# Substitutions in a minibinder against arsenate reductase

The binder covers a largely helical surface of arsenate reductase from Actinomycetes, where nonpolar side chains lie alongside charged ones and a stretch of loop. The binder is an 88-residue miniprotein with three helices. All structures and outcomes here come from computation, and none is an experimental measurement.

Target sequence: MATDATPPWGPESCSLPTGEQPARVAEFDRLFADSVLRSARLSATRLDLVLPSAAEATARDLADREAGCCSFFTFDFAGAGTDVVMSISVPQAQVEVLDALTDRVDAVLAGRAPS

Starting binder: SEAEWAAEMDRKLQKLMRLARELYEQIKAAPRVENETFFAFSLIALAGVTIAERLSARLSGEERRYYLQAARELQEMIAWVEKKKNNQ

Backbone model:
């Protein structure tokens, strides 16, 4: 144990169950499948998702859990009429991770749309 | 067109496999698996599995076998990384 005199938010304090990484990806997938109306990749480091207002509580809970552990994601929420915009940002070093997340959203949205 | 879609998906798959392999080697070399590296690797590798499975579903013969093998490679990396993370 290397936690002597360290703050509660050191590496050991970000102790989500280590076997839950696929589950965290699955939580994003569920949000996308259930709620995301549209997406827009505004820059290499920013992805916006439009959600119905009814999904805001779920999205904020996911964002809180991700941001509360040693995560590079930054989440912001802004109202847009009966919708909310969830903005997901990463540092430049993590652009490929945001690319992969964007691709998951796009795949979910494409699976809904008539061809 | 179908050919354009397949070519774009293959290009994406090759990028994702390269990135997944790079992260995999970093994870193997590190004394412990950091949460951020694990999450990044998981997103990239799972995206690769998805694309490989979609390509294989639309192809036959040797091309299908190639993409099924790509998916298997990525899944084996995921399993290995999860095992290391769980054992630390």
């Amino acid at each position: 144990m290397a936690t002597d005199a360290t703050p509660p938010w050191g590496p050991e304090s970000c102790s989500l169950p280590t076997g839950e990484q696929p589950a965290r990806v699955a939580e994003f997938d569920r949000l996308f499948a259930d709620s995301v109306l549209r997406s827009a990749r505004l820059s290499a480091t920013r992805l916006d998702l439009v959600l119905p207002s009814a999904a805001e509580a779920t999205a904020r809970d996911l964002a809180d859990r991700e941001a509360g552990c040693c995560s590079f994601f930054t989440f912001d929420f802004a109202g847009a009429g009966t919708d909310v915009v969830m903005s997901i940002s990463v540092p430049q070093a993590q652009v490929e991770v945001l690319d992969a997340l964007t691709d998951r959203v796009d795949a979910v949205l494409a699976g809904r749309a008539p061809s | 067109s179908e050919a354009e879609w397949a070519a774009e998906m293959d290009r994406k798959l090759q990028k994702l496999m390269r990135l997944a392999r790079e992260l995999y080697e970093q994870i193997k070399a590190a004394p412990r698996v950091e949460n951020e590296t694990f999450f990044a690797f998981s997103l990239i590798a799972l995206a690769g599995v998805t694309i490989a499975e979609r390509l294989s579903a639309r192809l036959s013969g040797e091309e299908r076998r190639y993409y099924l093998q790509a998916a298997r490679e990525l899944q084996e990396m995921i399993a290995w990384v999860e095992k290391k993370k769980n054992n630390q």

At the start, binder helix 1 faces the acidic target residues Glu96, Asp99 and Asp103. Helix 2 lies against target Gln21, Val25, Phe28 and the Ser71–Phe73 loop, while helix 3 touches target Pro22. Each variant is made from and compared with the parent, the best design so far.

## 1. Positions 47 and 86

Introduce isoleucine in place of Ala47 and threonine in place of Asn86, and predicted binding declines. Binder Ala47 grazes target Ala100 and Arg104, while binder Asn86 has no steady partner. The variant cannot be placed reliably on the target. Crowding at position 47 is plausible, but the substitutions are not separated. The parent stays.

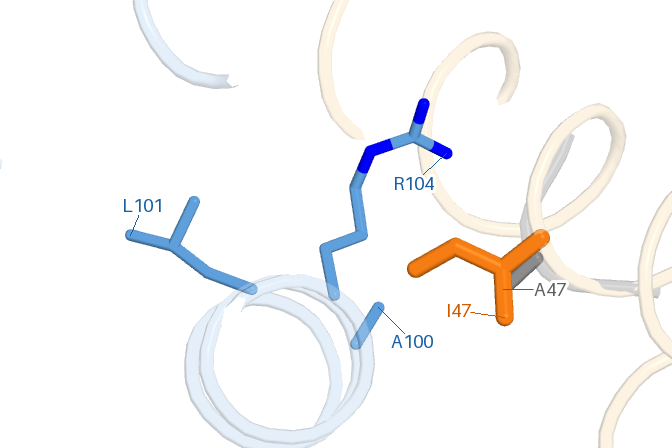
Isoleucine in place of Ala47, overlaid on the parent's pose near target Ala100, Leu101 and Arg104, with the old side chain gray, the new one orange and target residues blue. Throughout, dashed lines are the polar contacts of just the one model drawn; only those that persist from model to model count as bonds in the text.

## 2. Positions 12 and 39

The binding prediction for methionine in place of Lys12 with tryptophan in place of Phe39 is a loss. In the parent, Lys12 forms a salt bridge with target Asp103, and binder Phe39 rests against target Gln21, Val25, Phe28 and Phe73. No dependable arrangement emerges for the variant, which is dropped. The missing charge, the larger ring or both could be responsible.

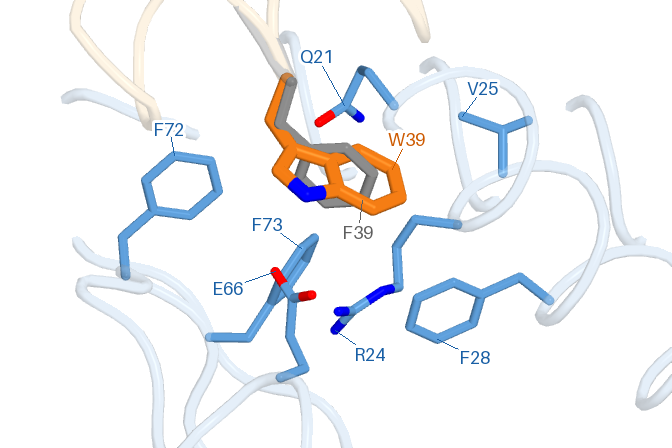
Tryptophan in place of Phe39, overlaid on the parent's pose near target Gln21, Val25, Phe28 and Phe73.

## 3. Position 85

With asparagine in place of Lys85, the computed verdict is inconsequential. Neither side chain at this helix 3 position holds a target contact, which probably explains the tolerance. Binder Ala40 picks up packing against target Phe72 without clear benefit, and the parent stays.

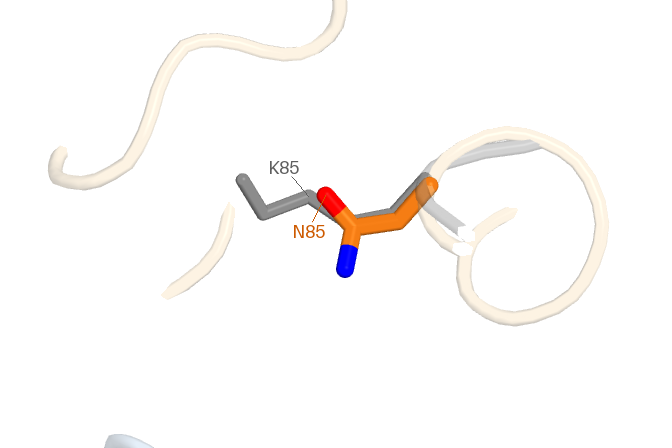
Asparagine in place of Lys85, with the parent overlaid on the new pose and no target residue close enough to draw.

## 4. Positions 36 and 46

With isoleucine in place of Glu36 and glutamine in place of Leu46, the complex is predicted to be less stable. Binder Glu36 lies against target Ser71 and Phe72, and binder Leu46 against target Val25. The variant's placement is uncertain, and it is set aside. Removing a polar group beside the loop may hurt, as may offering an amide to a nonpolar valine.

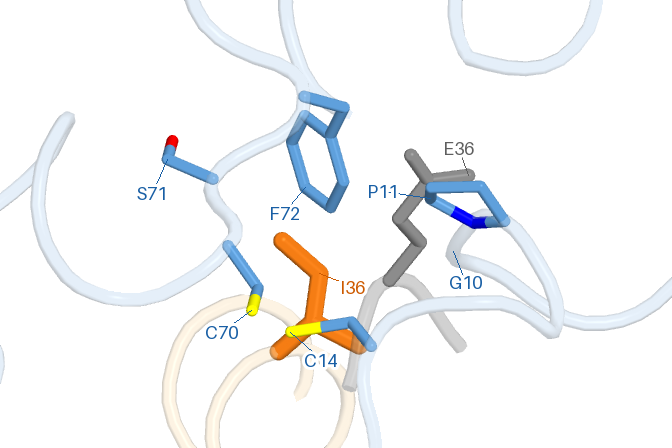
Isoleucine in place of Glu36, near target Cys70, Ser71 and Phe72.

## 5. Positions 36 and 44

Put aspartate in place of Glu36 and lysine in place of Ile44, and the result is a decline in modelled binding. The first shortens the acid beside target Ser71 and Phe72. The second adds a charge where binder Ile44 brushes target Glu96 and Ala100. Without a trustworthy structure of the complex, the contacts cannot apportion the loss. The parent stays.

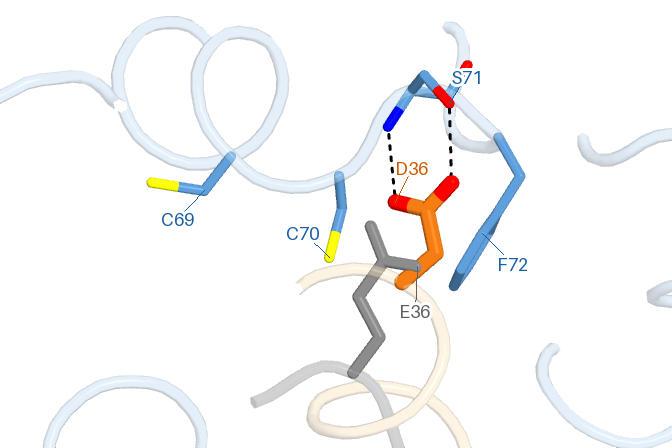
Aspartate in place of Glu36, near target Cys69, Cys70, Ser71 and Phe72.

## 6. Position 15

The computed binding call for tyrosine in place of Lys15 is a loss. Binder Lys15 forms a salt bridge with target Asp99, which a neutral ring cannot reproduce. The variant finds no convincing position on the target and is dropped, suggesting that this charge pair helps hold helix 1.

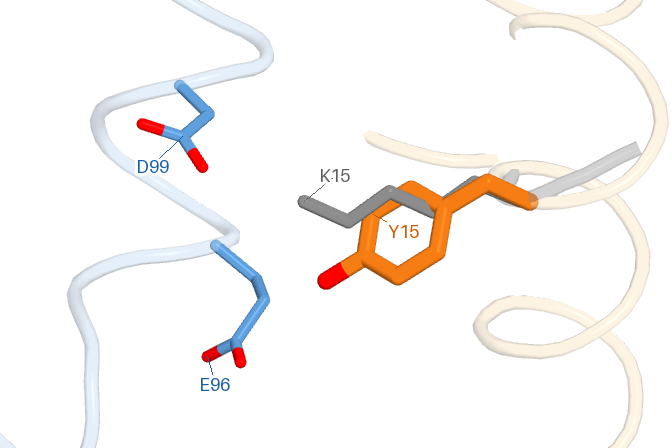
Tyrosine in place of Lys15, overlaid on the parent's pose near target Glu96 and Asp99.

## 7. Position 39

For methionine in place of Phe39, the predicted verdict is strongly beneficial. Phenylalanine presses against target Gln21, Val25, Phe28 and Phe73, whereas methionine only skims target Phe28, Glu66 and Phe72. The binder shifts, and its Thr50 gains packing and a hydrogen bond with target Arg104. A slim, flexible side chain may let helix 2 settle where a rigid ring does not. This variant becomes the parent.

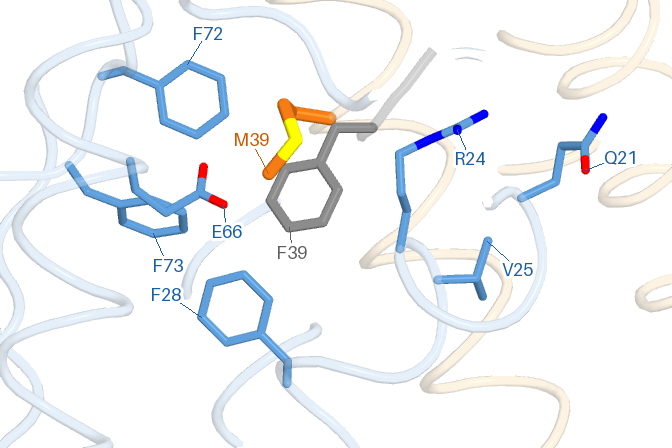
Methionine in place of Phe39, near target Val25, Phe28, Glu66, Phe72 and Phe73.

## 8. Positions 35 and 44

With isoleucine in place of Asn35 and valine in place of Ile44, the modelled complex is far less stable. Binder Asn35 only just reaches target Cys14 and Cys69, while binder Ile44 now rests on target Ala100. Shortening that side chain could weaken packing, and isoleucine could fit poorly at 35, but no reliable pose distinguishes these possibilities. Neither is kept.

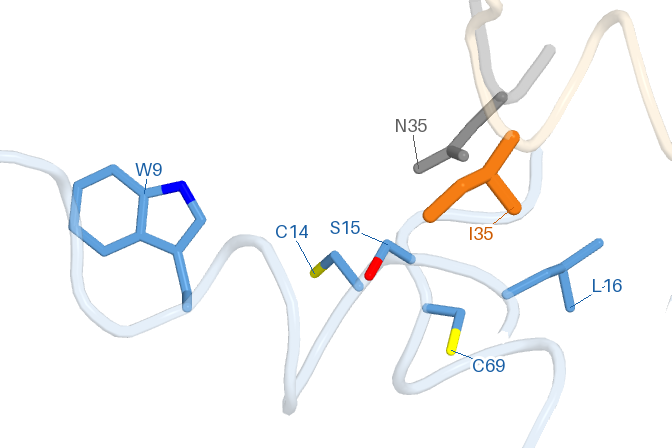
Isoleucine in place of Asn35, near target Cys14, Leu16 and Cys69.

## 9. Position 47

Introduce valine in place of Ala47 and predicted binding falls sharply. The parent's alanine sits against target Ala100 and Arg104, and the variant has no well-defined placement. Together with the isoleucine in variant 1, this suggests too little room for a branched side chain. Alanine stays.

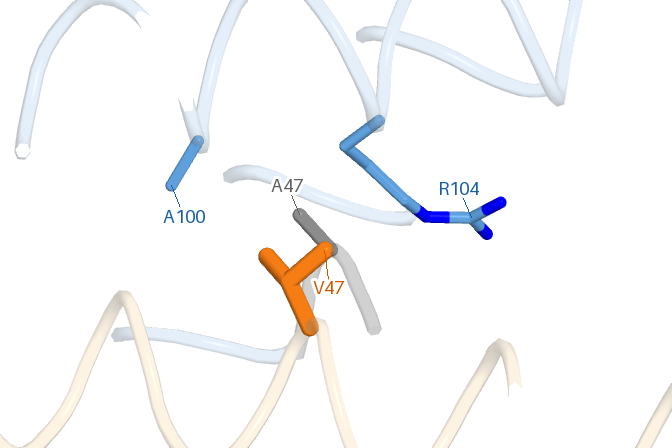
Valine in place of Ala47, near target Ala100 and Arg104.

## 10. Position 88

The binding prediction for histidine in place of Gln88 is a loss. This is the binder's last residue, and neither side chain engages the target consistently, so the contacts do not explain the result. The parent stays.

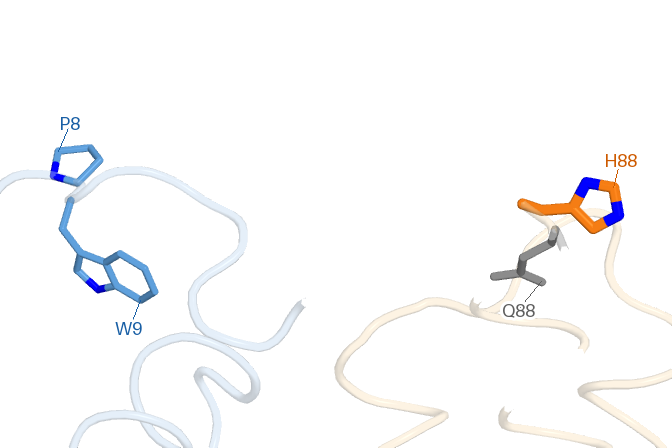
Histidine in place of Gln88, with target Pro8 and Trp9.

## 11. Position 12

With tyrosine in place of Lys12, the computed verdict is strongly detrimental. Binder Lys12 both lies against target Asp103 and pairs with its charge. As in variant 2, which also removes this lysine, the binder's position becomes uncertain. The lost salt bridge is a likely cause, and lysine is retained.

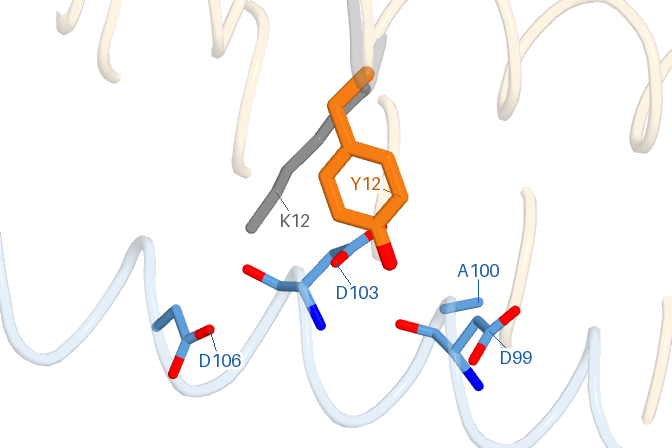
Tyrosine in place of Lys12, overlaid on the parent's pose near target Asp99, Asp103 and Asp106.

## 12. Position 16

With tyrosine in place of Leu16, the complex is predicted to be far more stable. Leucine contacts only target Ala100. Tyrosine spreads across target Asp99, Ala100 and Asp103, with hydrogen bonds to the backbone of the first two and to Asp103. A ring tipped with a hydroxyl seems well suited to this partly polar surface.

The binder also moves. Its Glu36 gains hydrogen bonds to target Ser71, and its Met39 meets target Arg24. In exchange, binder Ile44 leaves target Ala100, and target Arg104 loses its packing with binder Ala47 and its hydrogen bond with binder Thr50. This variant becomes the parent.

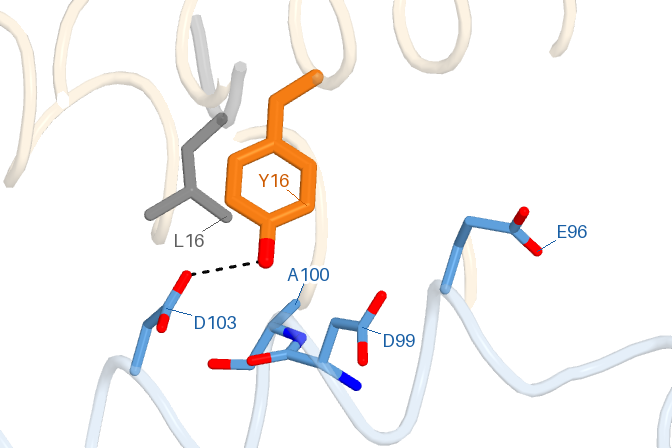
Tyrosine in place of Leu16, near target Glu96, Asp99, Ala100 and Asp103.

## 13. Position 16

Put asparagine in place of Tyr16 and what follows is a steep decline in modelled binding. Asparagine keeps none of tyrosine's contacts with target Asp99, Ala100 and Asp103, probably because it is too short. New contacts elsewhere, including binder Phe38 with target Gln21, do not compensate. Tyrosine stays.

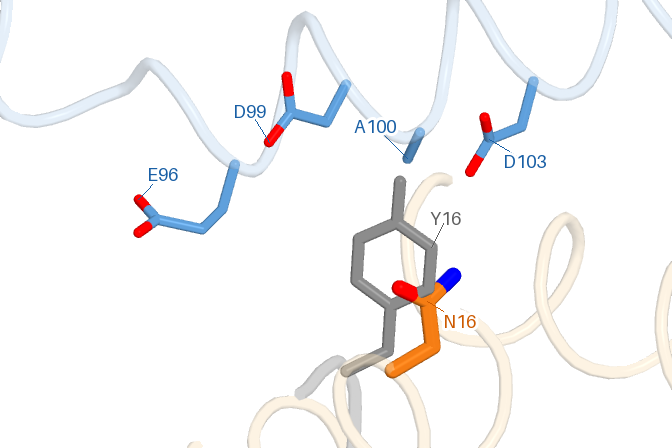
Asparagine in place of Tyr16, with target Asp99, Ala100 and Asp103.

## 14. Position 35

The computed binding call for phenylalanine in place of Asn35 is no real change. Asparagine grazes target Cys69, while the ring reaches target Cys14, Leu16, Arg24, Glu66, Cys69 and Cys70. Binder Phe38 also meets the target's Leu16. The contacts leave it unclear why this broader packing brings no advantage. The parent stays.

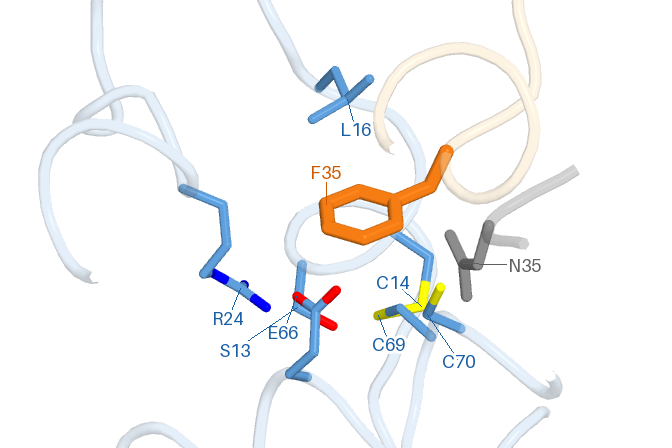
Phenylalanine in place of Asn35, near target Cys14, Leu16, Arg24, Glu66, Cys69 and Cys70.

## 15. Position 19

For isoleucine in place of Leu19, the predicted effect is inconsequential. Both side chains lean on target Glu96, so this contact appears to tolerate different branching at the same size. Leucine is retained.

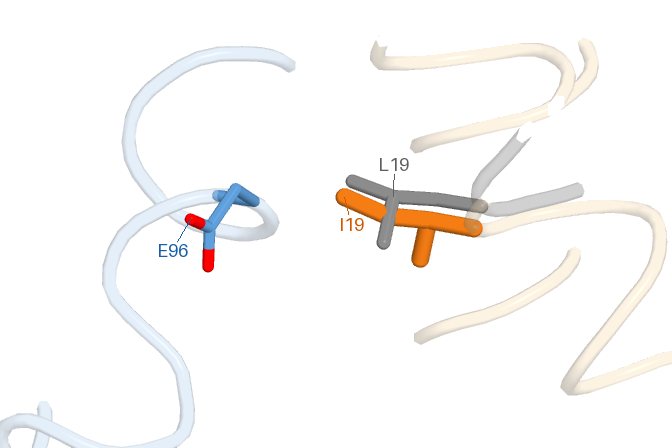
Isoleucine in place of Leu19, beside target Glu96.

## 16. Positions 16 and 19

With glutamine in place of both Tyr16 and Leu19, the modelled complex is much less stable. Binder Gln16 keeps a hydrogen bond to target Asp103 but lacks tyrosine's packing and backbone bonds, while binder Gln19 still touches target Glu96. The binder repositions, losing packing against target Pro22 and its bond to the backbone of target Ser71, though gaining contacts with target Val97, Ala100 and Arg104. Variant 13 points to the missing tyrosine, but Gln19 may contribute. The parent stays.

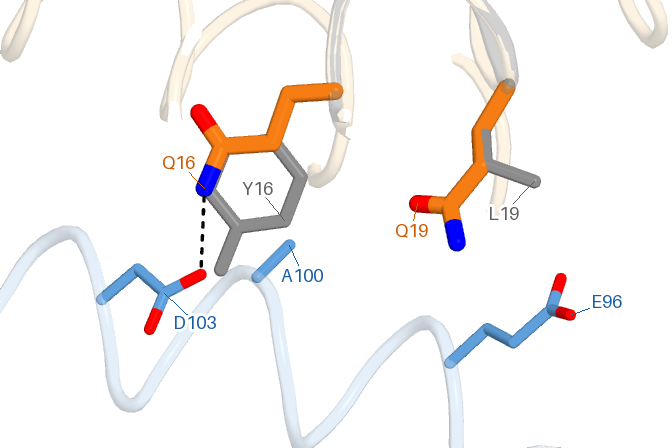
Glutamine in place of Tyr16 and Leu19, with the parent overlaid on the new pose near target Glu96, Ala100 and Asp103.

## 17. Positions 36 and 43

Introduce aspartate in place of Glu36 and isoleucine in place of Leu43, and predicted binding improves. Aspartate keeps the hydrogen bonds to target Ser71 and its backbone, and its packing moves from target Cys70 and Phe72 to Ser71 and Phe72. Where leucine touches target Val25 and Phe73, isoleucine nestles among target Phe73, Val97, Ala100 and Leu101.

As the binder shifts, its Leu46 gains a backbone hydrogen bond to target Arg104, and its Ala47 again rests on that arginine. Binder Phe38 and Ser42 leave target Pro22. A closer nonpolar fit at 43 may help, but neither substitution is tested alone. Both are carried forward.

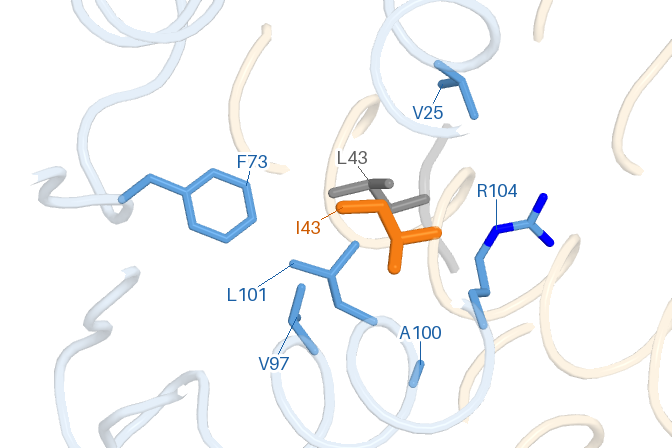
Isoleucine in place of Leu43, near target Val25, Phe73, Val97, Ala100 and Leu101.

## The resulting design

Variant 17 is the best overall and is predicted to bind far better than the start, with a confidently modelled interface. It carries Tyr16, Asp36, Met39 and Ile43.

Final binder: SEAEWAAEMDRKLQKYMRLARELYEQIKAAPRVENDTFMAFSIIALAGVTIAERLSARLSGEERRYYLQAARELQEMIAWVEKKKNNQ

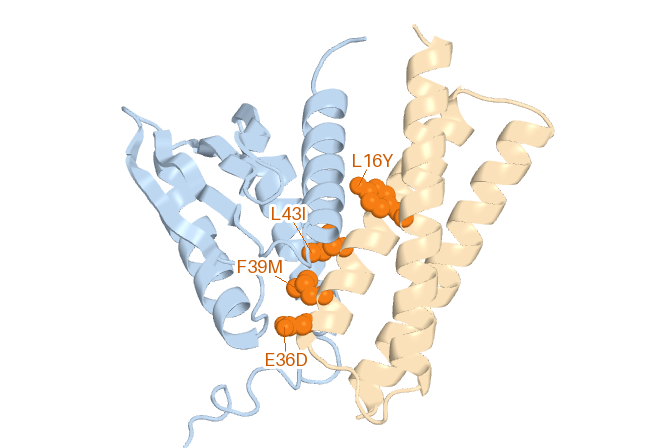
The whole final complex, with the target pale blue, the binder pale orange and side chains that differ from the start as orange spheres.

## What this target wants from a binder

On binder helix 1, the predictions favor lysines at 12 and 15, paired with target Asp103 and Asp99, and a tyrosine at 16 that combines packing with hydrogen bonds. Leucine and isoleucine serve about equally at 19.

On helix 2, they favor an acidic hydrogen-bond acceptor at 36 for target Ser71, and flexible methionine at 39 against target Arg24, Cys70 and Phe72. Isoleucine at 43, favored together with Asp36, meets the nonpolar patch around target Phe73 and Leu101. Binder Ile44 and Leu46 cover target Val97 and Val25, while the binder's small Ala47 and polar Thr50 meet target Arg104.

The predictions argue against trading either lysine for tyrosine, replacing Tyr16 with an amide side chain, keeping an aromatic ring at 39, or adding a branched residue at 47. Substitutions at 44 and 46 fare poorly too, though they are tried only in pairs. Extra contact alone is a weak guide: phenylalanine at 35 touches more of the target to no predicted benefit, whereas methionine at 39 initially touches less and brings a large predicted gain.